Scientist: A phenylalanine stands out among the leucines and charged side chains of this helical site. The target is an RNA polymerase sigma-70 region 2 domain-containing protein from Candidatus Doudnabacteria.

Its sequence is: MGCNELHQNSINMIEEIDVQNLVRRAQDGEQEAFGLIYDNYAQPIYNFLMSKVRHREVCEDLVHTVFLKAWMNLKSYQPRPSAKFSTWLYQIANYTLIDHWRTKKPTVELDDVENLAAFAVDPAHYEEYSYLWQAIRQLPLNYQTVLDLRFKQDLSVEETAHIMRKTSVGIRVLQHRALKALKNKLVES

The starting minibinder, 67 residues long, is: HRSRFMRELMAFFKEMRAQEIAEFGGDPAKRSSIRELLVKFLRAMMRREIANNPDLAMDAGDLDDEQ

In silico complex, binder last:
Amino acid sequence: MGCNELHQNSINMIEEIDVQNLVRRAQDGEQEAFGLIYDNYAQPIYNFLMSKVRHREVCEDLVHTVFLKAWMNLKSYQPRPSAKFSTWLYQIANYTLIDHWRTKKPTVELDDVENLAAFAVDPAHYEEYSYLWQAIRQLPLNYQTVLDLRFKQDLSVEETAHIMRKTSVGIRVLQHRALKALKNKLVES
Amino acid sequence: HRSRFMRELMAFFKEMRAQEIAEFGGDPAKRSSIRELLVKFLRAMMRREIANNPDLAMDAGDLDDEQ
Repeated sequence: MGCNELHQNSINMIEEIDVQNLVRRAQDGEQEAFGLIYDNYAQPIYNFLMSKVRHREVCEDLVHTVFLKAWMNLKSYQPRPSAKFSTWLYQIANYTLIDHWRTKKPTVELDDVENLAAFAVDPAHYEEYSYLWQAIRQLPLNYQTVLDLRFKQDLSVEETAHIMRKTSVGIRVLQHRALKALKNKLVES
Repeated sequence: HRSRFMRELMAFFKEMRAQEIAEFGGDPAKRSSIRELLVKFLRAMMRREIANNPDLAMDAGDLDDEQ
């Protein structure tokens, strides 16, 4: 029973109706319901933060900060037809990341690119995947974020717009500019 | 198969490799590099987005350099 459910969660996306049931239970104070929310979203949030921070221990602390903020603010969360619960979590993660960058001065020369290998990667195409995302990391942060949300996380233009606090048209323009910048990086030697 | 983007990218690579085999007989020295295929994929993707969203045309100048 439990092994099959865990296997499904690692392969399939959790359904929004099931997430909203967990959210309501957690809003009512059921800590086990929030634990299940954490179990479903901790890895995607870690992967998002790790692709930007590139430091395992800092990223783990940021994940804890994200879920602490989510827990503390959960009672004020209201479901919206235009946004999934995960959209709200990614907003918290994005602001936690921005706050981290504003209060810390990361040393780029000390970043260890090999720590990004913790991402789930298709083994058959690992080299192509690594090359693409290494090039993406050389872009401005907002370009990296839009490409990550749209292409790695498979979020819609609308969901991405909510997370980044832009219009859907603004996201399409930003994404296009990010793709152009990425193409230019790949053309250069 | 993790994401739609990755599935499209892999399908594009597969199609381009098949075209290279048909044209050059599978000669490894004539195969496009990963970088070249990524550039071609990104150009195709951006052209498709412009076709579906004409407001993007103001930023499309680079896509004409193929000719």

How do the two meet?

Colleague: The binder's first helix lies against that phenylalanine, Phe151, and the target stretch from His125 to Leu132. Its second helix runs along target residues His176 to Val187, and the following loop reaches Arg172. Every residue numbered above 100 is the target's. All structures here, and all verdicts on binding, are computed rather than measured.

Scientist: What happens in the trial of S3K/R4H?

Colleague: The pair is predicted to impair binding. Binder Ser3 hydrogen-bonds to the backbone of target Phe151, and the backbone of Arg4, at the start of the first helix, bonds to Asp154. Lysine and histidine only graze Asp154, and the binder shifts. The lost bonds may explain the cost, though neither swap is isolated.

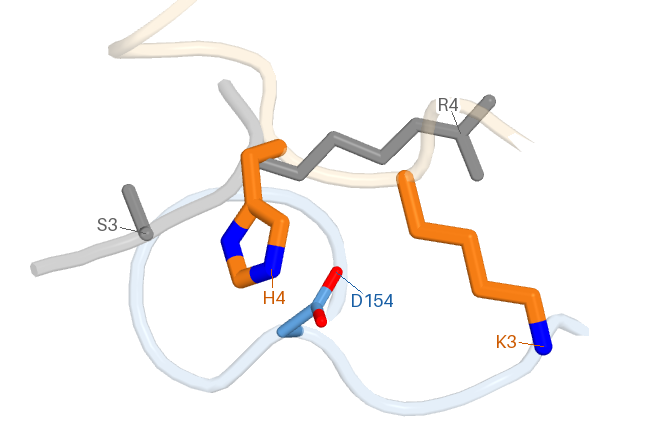
S3K/R4H near target Asp154, with the old binder laid onto the new pose, old side chains in gray, new ones in orange and target residues in blue. Each close-up shows one of several predicted models, with close polar atoms joined by dashes; the text goes by what most predictions agree on, which may be fewer bonds.

Scientist: What about L9F/I50L?

Colleague: That is predicted to be strongly deleterious. In the first helix, Leu9 just brushes target Leu132, while phenylalanine presses against Glu128. In the second, Ile50 rests on target His176, a contact leucine fails to keep. The binder moves, and its Arg4 ends up near the similarly charged Arg150. Either swap could be responsible.

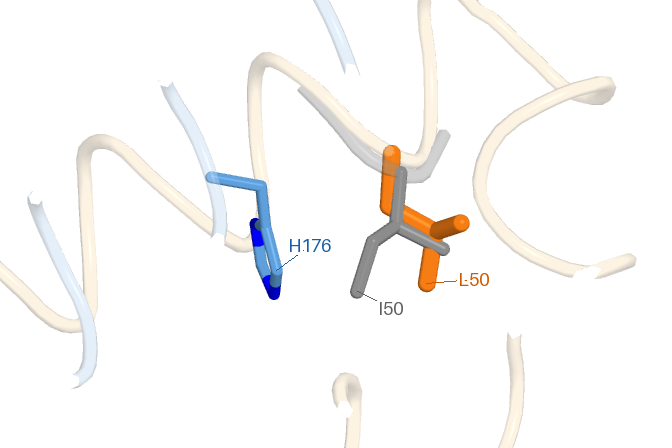
I50L with target His176.

Scientist: And F13A on its own?

Colleague: It is predicted to impair binding severely. Phe13, in the first helix, lies against target Glu128, and alanine makes no lasting contact. Binder Arg4 again approaches Arg150. The ring probably covers the hydrocarbon part of the glutamate side chain, which a methyl group cannot reach.

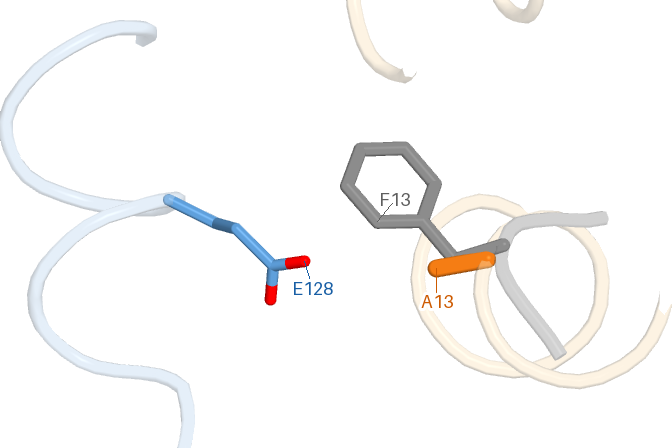
F13A with target Glu128.

Scientist: How does R35L/I50T fare?

Colleague: These swaps are predicted to be highly deleterious. Before them, Arg35 lies against target Tyr131 and Leu186, and Ile50 meets His176, at opposite ends of the second helix. The variant cannot be placed reliably on the target, so its contacts are unknown and the blame cannot be divided.

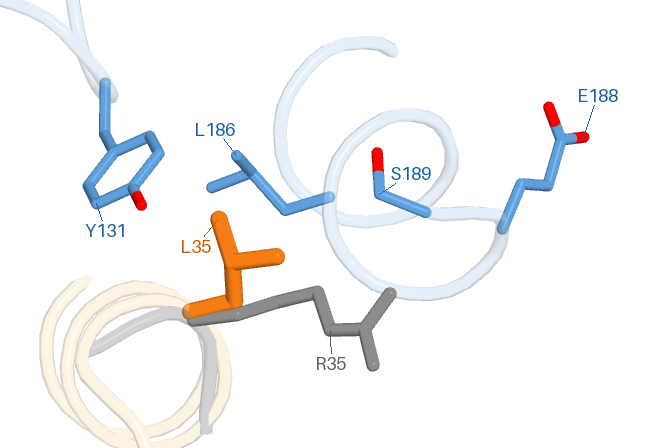
R35L with target Tyr131, Leu186, Glu188 and Ser189.

Scientist: What does M45Y do?

Colleague: It is predicted to improve binding, and this variant replaces the start as the current lead. Met45, in the second helix, touches target Phe151, whereas tyrosine reaches both Phe151 and Leu179. Its broad ring plausibly fills this hydrophobic patch better. Nearby, binder Ser3 settles against Phe151, Phe5 trades Leu132 for Leu179, and Met6 picks up Leu132.

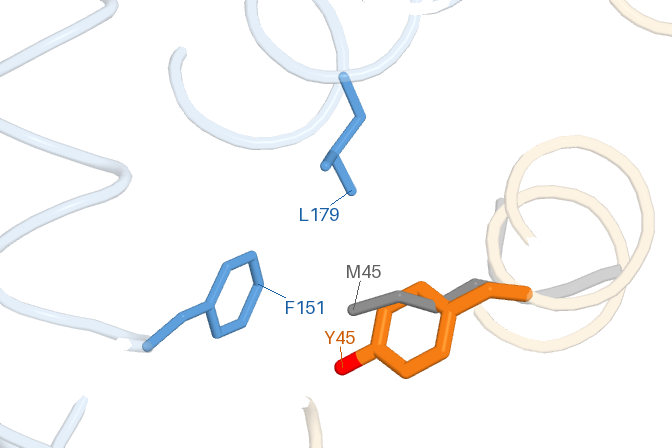
M45Y with target Phe151 and Leu179.

Scientist: And adding K14D?

Colleague: The swap is predicted to be beneficial, and it joins Tyr45 in the current lead. Lys14, in the first helix, has no stable partner, but aspartate hydrogen-bonds to target His125. A short carboxylate seems well suited to accepting a bond from the histidine ring. Binder Met10 also gains contact with Tyr129.

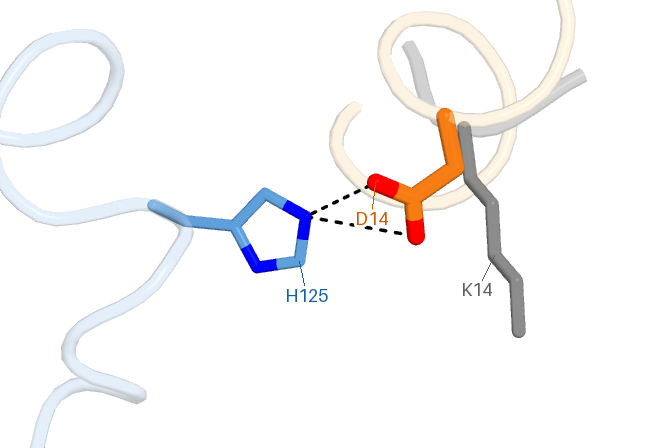
K14D with target His125.

Scientist: What comes of R2P/D59F?

Colleague: Together they are predicted to improve binding, so the current lead now carries R2P/K14D/M45Y/D59F. Both sit in loops. Arg2 skims target Asp154, and proline skims Phe119 and Ala120. Position 59 gives up a salt bridge to Arg177 and lays a ring on Val173 and His176. Binder Asn53 gains a hydrogen bond to Arg172, while some contacts go, including a bond from Arg35 to the Leu186 backbone. The new ring packing is a plausible cause, but proline may contribute too.

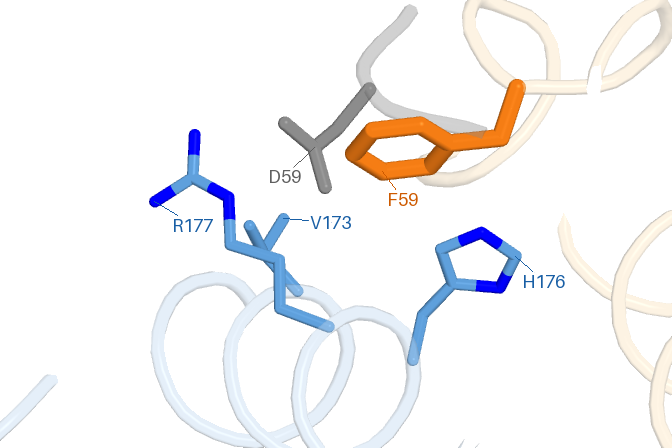
D59F with target Val173, His176 and Arg177, the old binder laid onto the new pose.

Scientist: How does R35Y compare with that?

Colleague: It is predicted to impair binding greatly. In the current lead, Arg35 lies against target Tyr131, Leu186 and Ser189. Tyrosine holds none of them, the binder shifts, and its neighbors Ile34 and Leu38 lose packing. Arginine's long, flexible chain may fit where a rigid ring cannot.

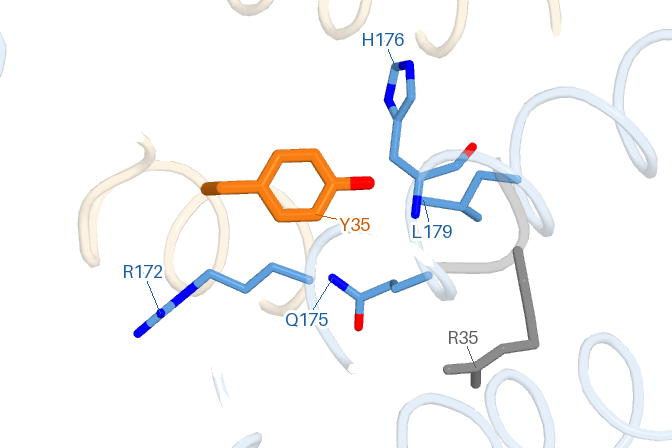
R35Y with target Arg172, Gln175, His176 and Leu179, the old binder laid onto the new pose.

Scientist: What about E66D, in the binder's tail?

Colleague: This one is predicted to be neutral and is not kept. Glu66 forms a salt bridge with target Lys183, which the shorter aspartate loses, while binder Arg43 gains packing on that lysine. The new contact may compensate, or a bridge from a terminal loop may be worth little.

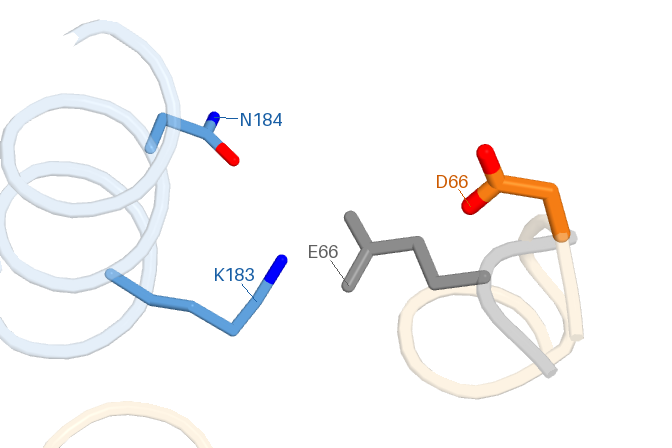
E66D with target Lys183 and Asn184.

Scientist: And R43Q?

Colleague: Binding is predicted to stay about the same, so the current lead keeps Arg43. This second-helix arginine makes only glancing contact with target Lys183. Glutamine hydrogen-bonds to it and removes a positive charge beside it. Perhaps the bond merely replaces one with water.

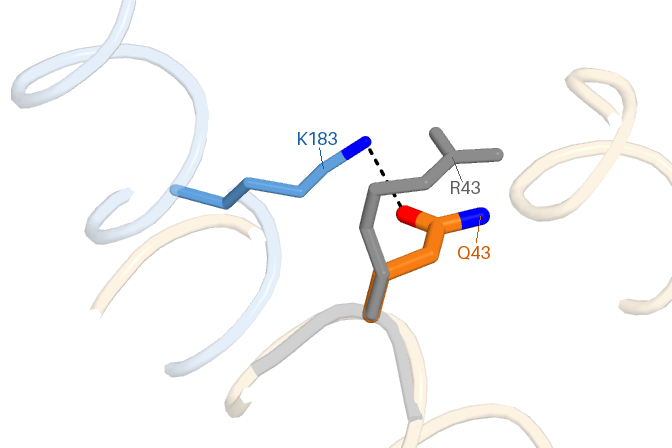
R43Q with target Lys183.

Scientist: What is the effect of F5V?

Colleague: Valine is predicted to be strongly deleterious. Phe5, early in the first helix, rests against target Phe151, and valine loses that contact. The binder moves, giving up the Ser3 hydrogen bond and the packing of Met10 on His125 and Phe13 on Glu128. That suggests the ring helps seat the whole helix.

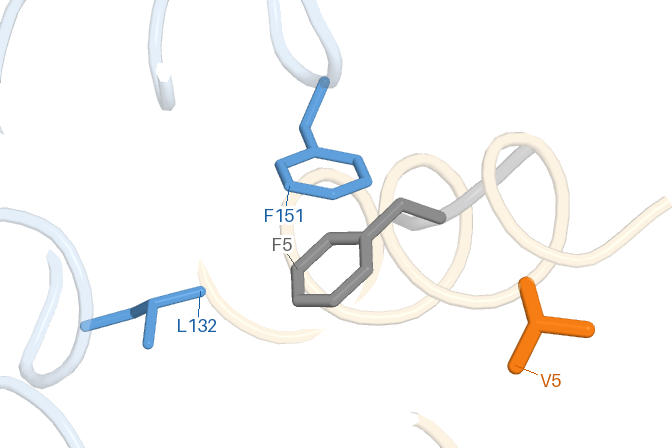
F5V with target Leu132 and Phe151.

Scientist: How about M46Q, in the second helix?

Colleague: It is predicted to impair binding. Met46 nestles against target Leu179, Lys180 and Lys183. Glutamine keeps Leu179 and hydrogen-bonds to His176 and Lys183, but binder Phe59 and Asp62 lose contacts with His176, and Asp55 loses its salt bridge to Arg172. The new bonds apparently do not repay those losses and the missing nonpolar side chain.

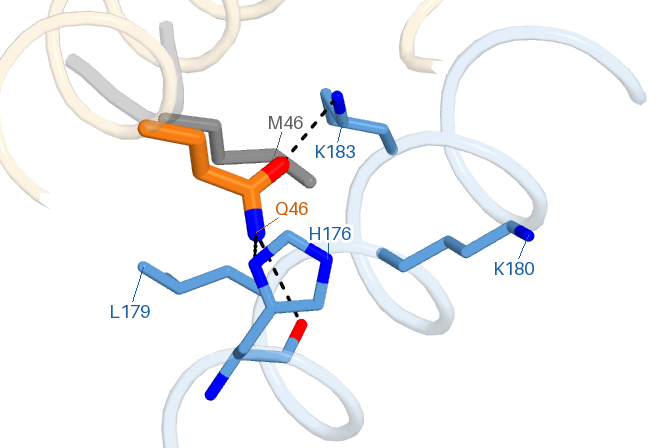
M46Q with target His176, Leu179, Lys180 and Lys183.

Scientist: What does the F5N trial show?

Colleague: Asparagine is predicted to be deleterious, though less so than valine. Like Phe5, it lies against target Phe151, so the contacts alone don't explain the drop. A small polar amide is presumably a poorer partner for that ring than another aromatic ring is.

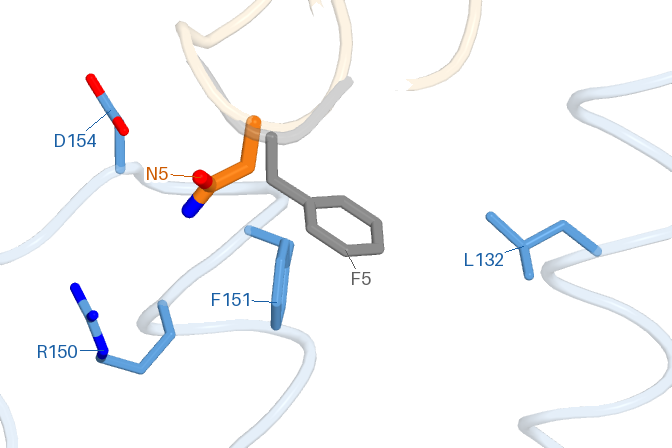
F5N with target Leu132, Arg150, Phe151 and Asp154.

Scientist: And M58P?

Colleague: The swap is predicted to be neutral, and the current lead stands. Neither methionine nor proline has a steady hold on the target from this loop position, and the loop seems to tolerate proline's restricted backbone.

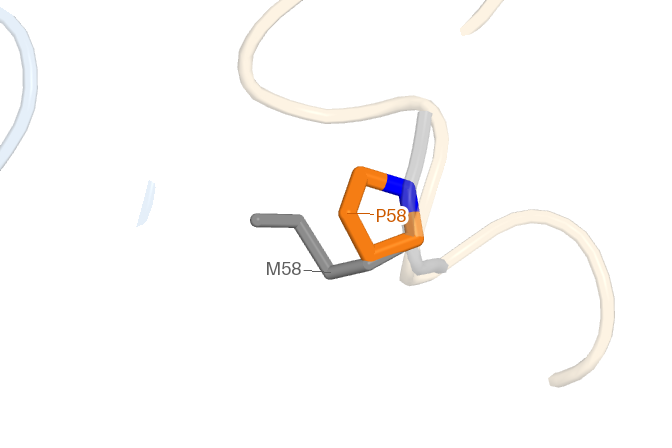
M58P, with no target residue near enough to draw.

Scientist: What happens with D62T?

Colleague: It is predicted to leave binding essentially unchanged and is not carried forward. Asp62, in the third helix, hydrogen-bonds to target His176 and forms a salt bridge with Lys180. Threonine offers just a bond from its backbone to Lys180. Binder Asn53 lets go of Arg172, while Met10 gains Glu128 and Met46 gains His176, so the changes may cancel.

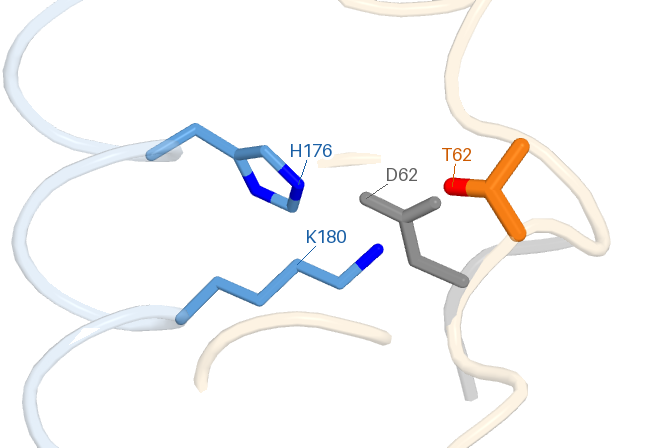
D62T with target His176 and Lys180.

Scientist: And next door, G61D?

Colleague: That is predicted to be neutral too, so Gly61 stays. Neither residue engages the target from this spot in the third helix. The hydrogen bond from binder Asn53 to Arg172 disappears without evident cost.

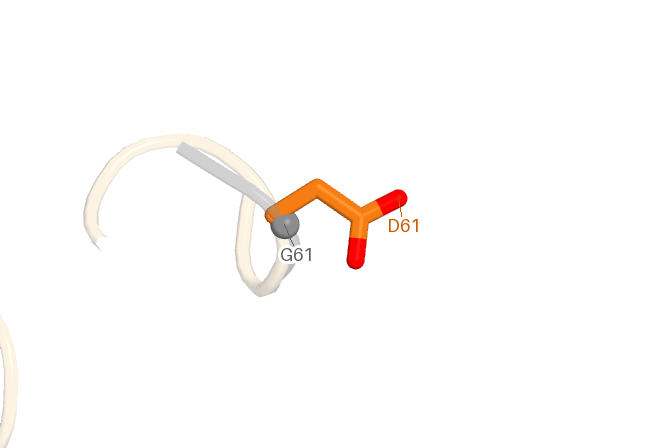
G61D, with no target residue near enough to draw.

Scientist: How does F5I do?

Colleague: Isoleucine is predicted to impair binding sharply. It loses target Phe151, and the binder rearranges: Met6 leaves Tyr129 for Phe151, Arg7 meets Phe151 and Asp154, and Ser3 loses its hydrogen bond. Hydrophobicity alone seems insufficient. Isoleucine and valine both branch next to the backbone, unlike phenylalanine and asparagine, which may explain why they fare worst.

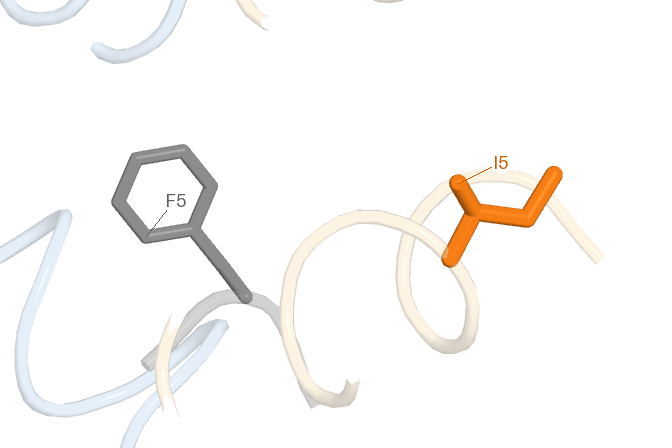
F5I, with the old binder laid onto the new pose and no target residue near enough to draw.

Scientist: What about F13H/R35M?

Colleague: The combination is predicted to be highly deleterious. It replaces Phe13, on target Glu128, with a smaller, more polar ring, and Arg35, on Tyr131, Leu186 and Ser189, with an uncharged chain. No dependable bound arrangement emerges, so new contacts cannot explain the result. Both positions are sensitive to other single swaps, and either could matter here.

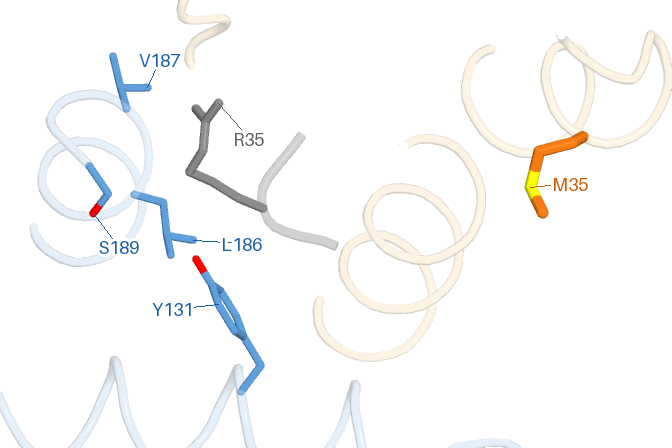
R35M with target Tyr131, Leu186, Val187 and Ser189, the variant laid onto the earlier design's pose.

Scientist: Which design ranks best overall?

Colleague: The one carrying R2P/K14D/M45Y/D59F. It is predicted to bind far better than the start, and its interface is modelled with confidence.

Its sequence is: HPSRFMRELMAFFDEMRAQEIAEFGGDPAKRSSIRELLVKFLRAYMRREIANNPDLAMFAGDLDDEQ

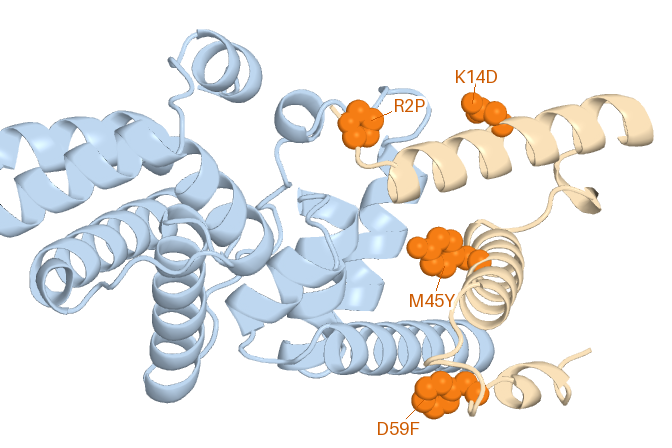
The whole final complex, with the target pale blue, the binder pale orange and the side chains that differ from the start as orange spheres.

Scientist: So what does this target want from a binder?

Colleague: The predictions favor aromatic rings around target Phe151, from binder Phe5 and from Tyr45, which also reaches Leu179. Beside them, Ser3 bonds to the target backbone. Along the first helix, they favor a large ring at 13 against Glu128 and a short hydrogen-bond acceptor at 14 for His125. On the second, they favor arginine at 35 against Tyr131 and Leu186, and nonpolar methionine at 46 against Leu179 and the nearby lysines.

Binder Leu38, Val39 and Leu42 add hydrophobic packing but are never varied. Ile50 and Phe59 cover target His176, though their support comes only from paired swaps, as does that for Ser3 and Pro2. Positions 43, 58, 61, 62 and 66 each tolerate the one replacement tried.

The predictions argue against shrinking Phe13, putting tyrosine at 35, replacing Phe5 with a small polar residue or one branched next to the backbone, and trading the packing of Met46 for hydrogen bonds.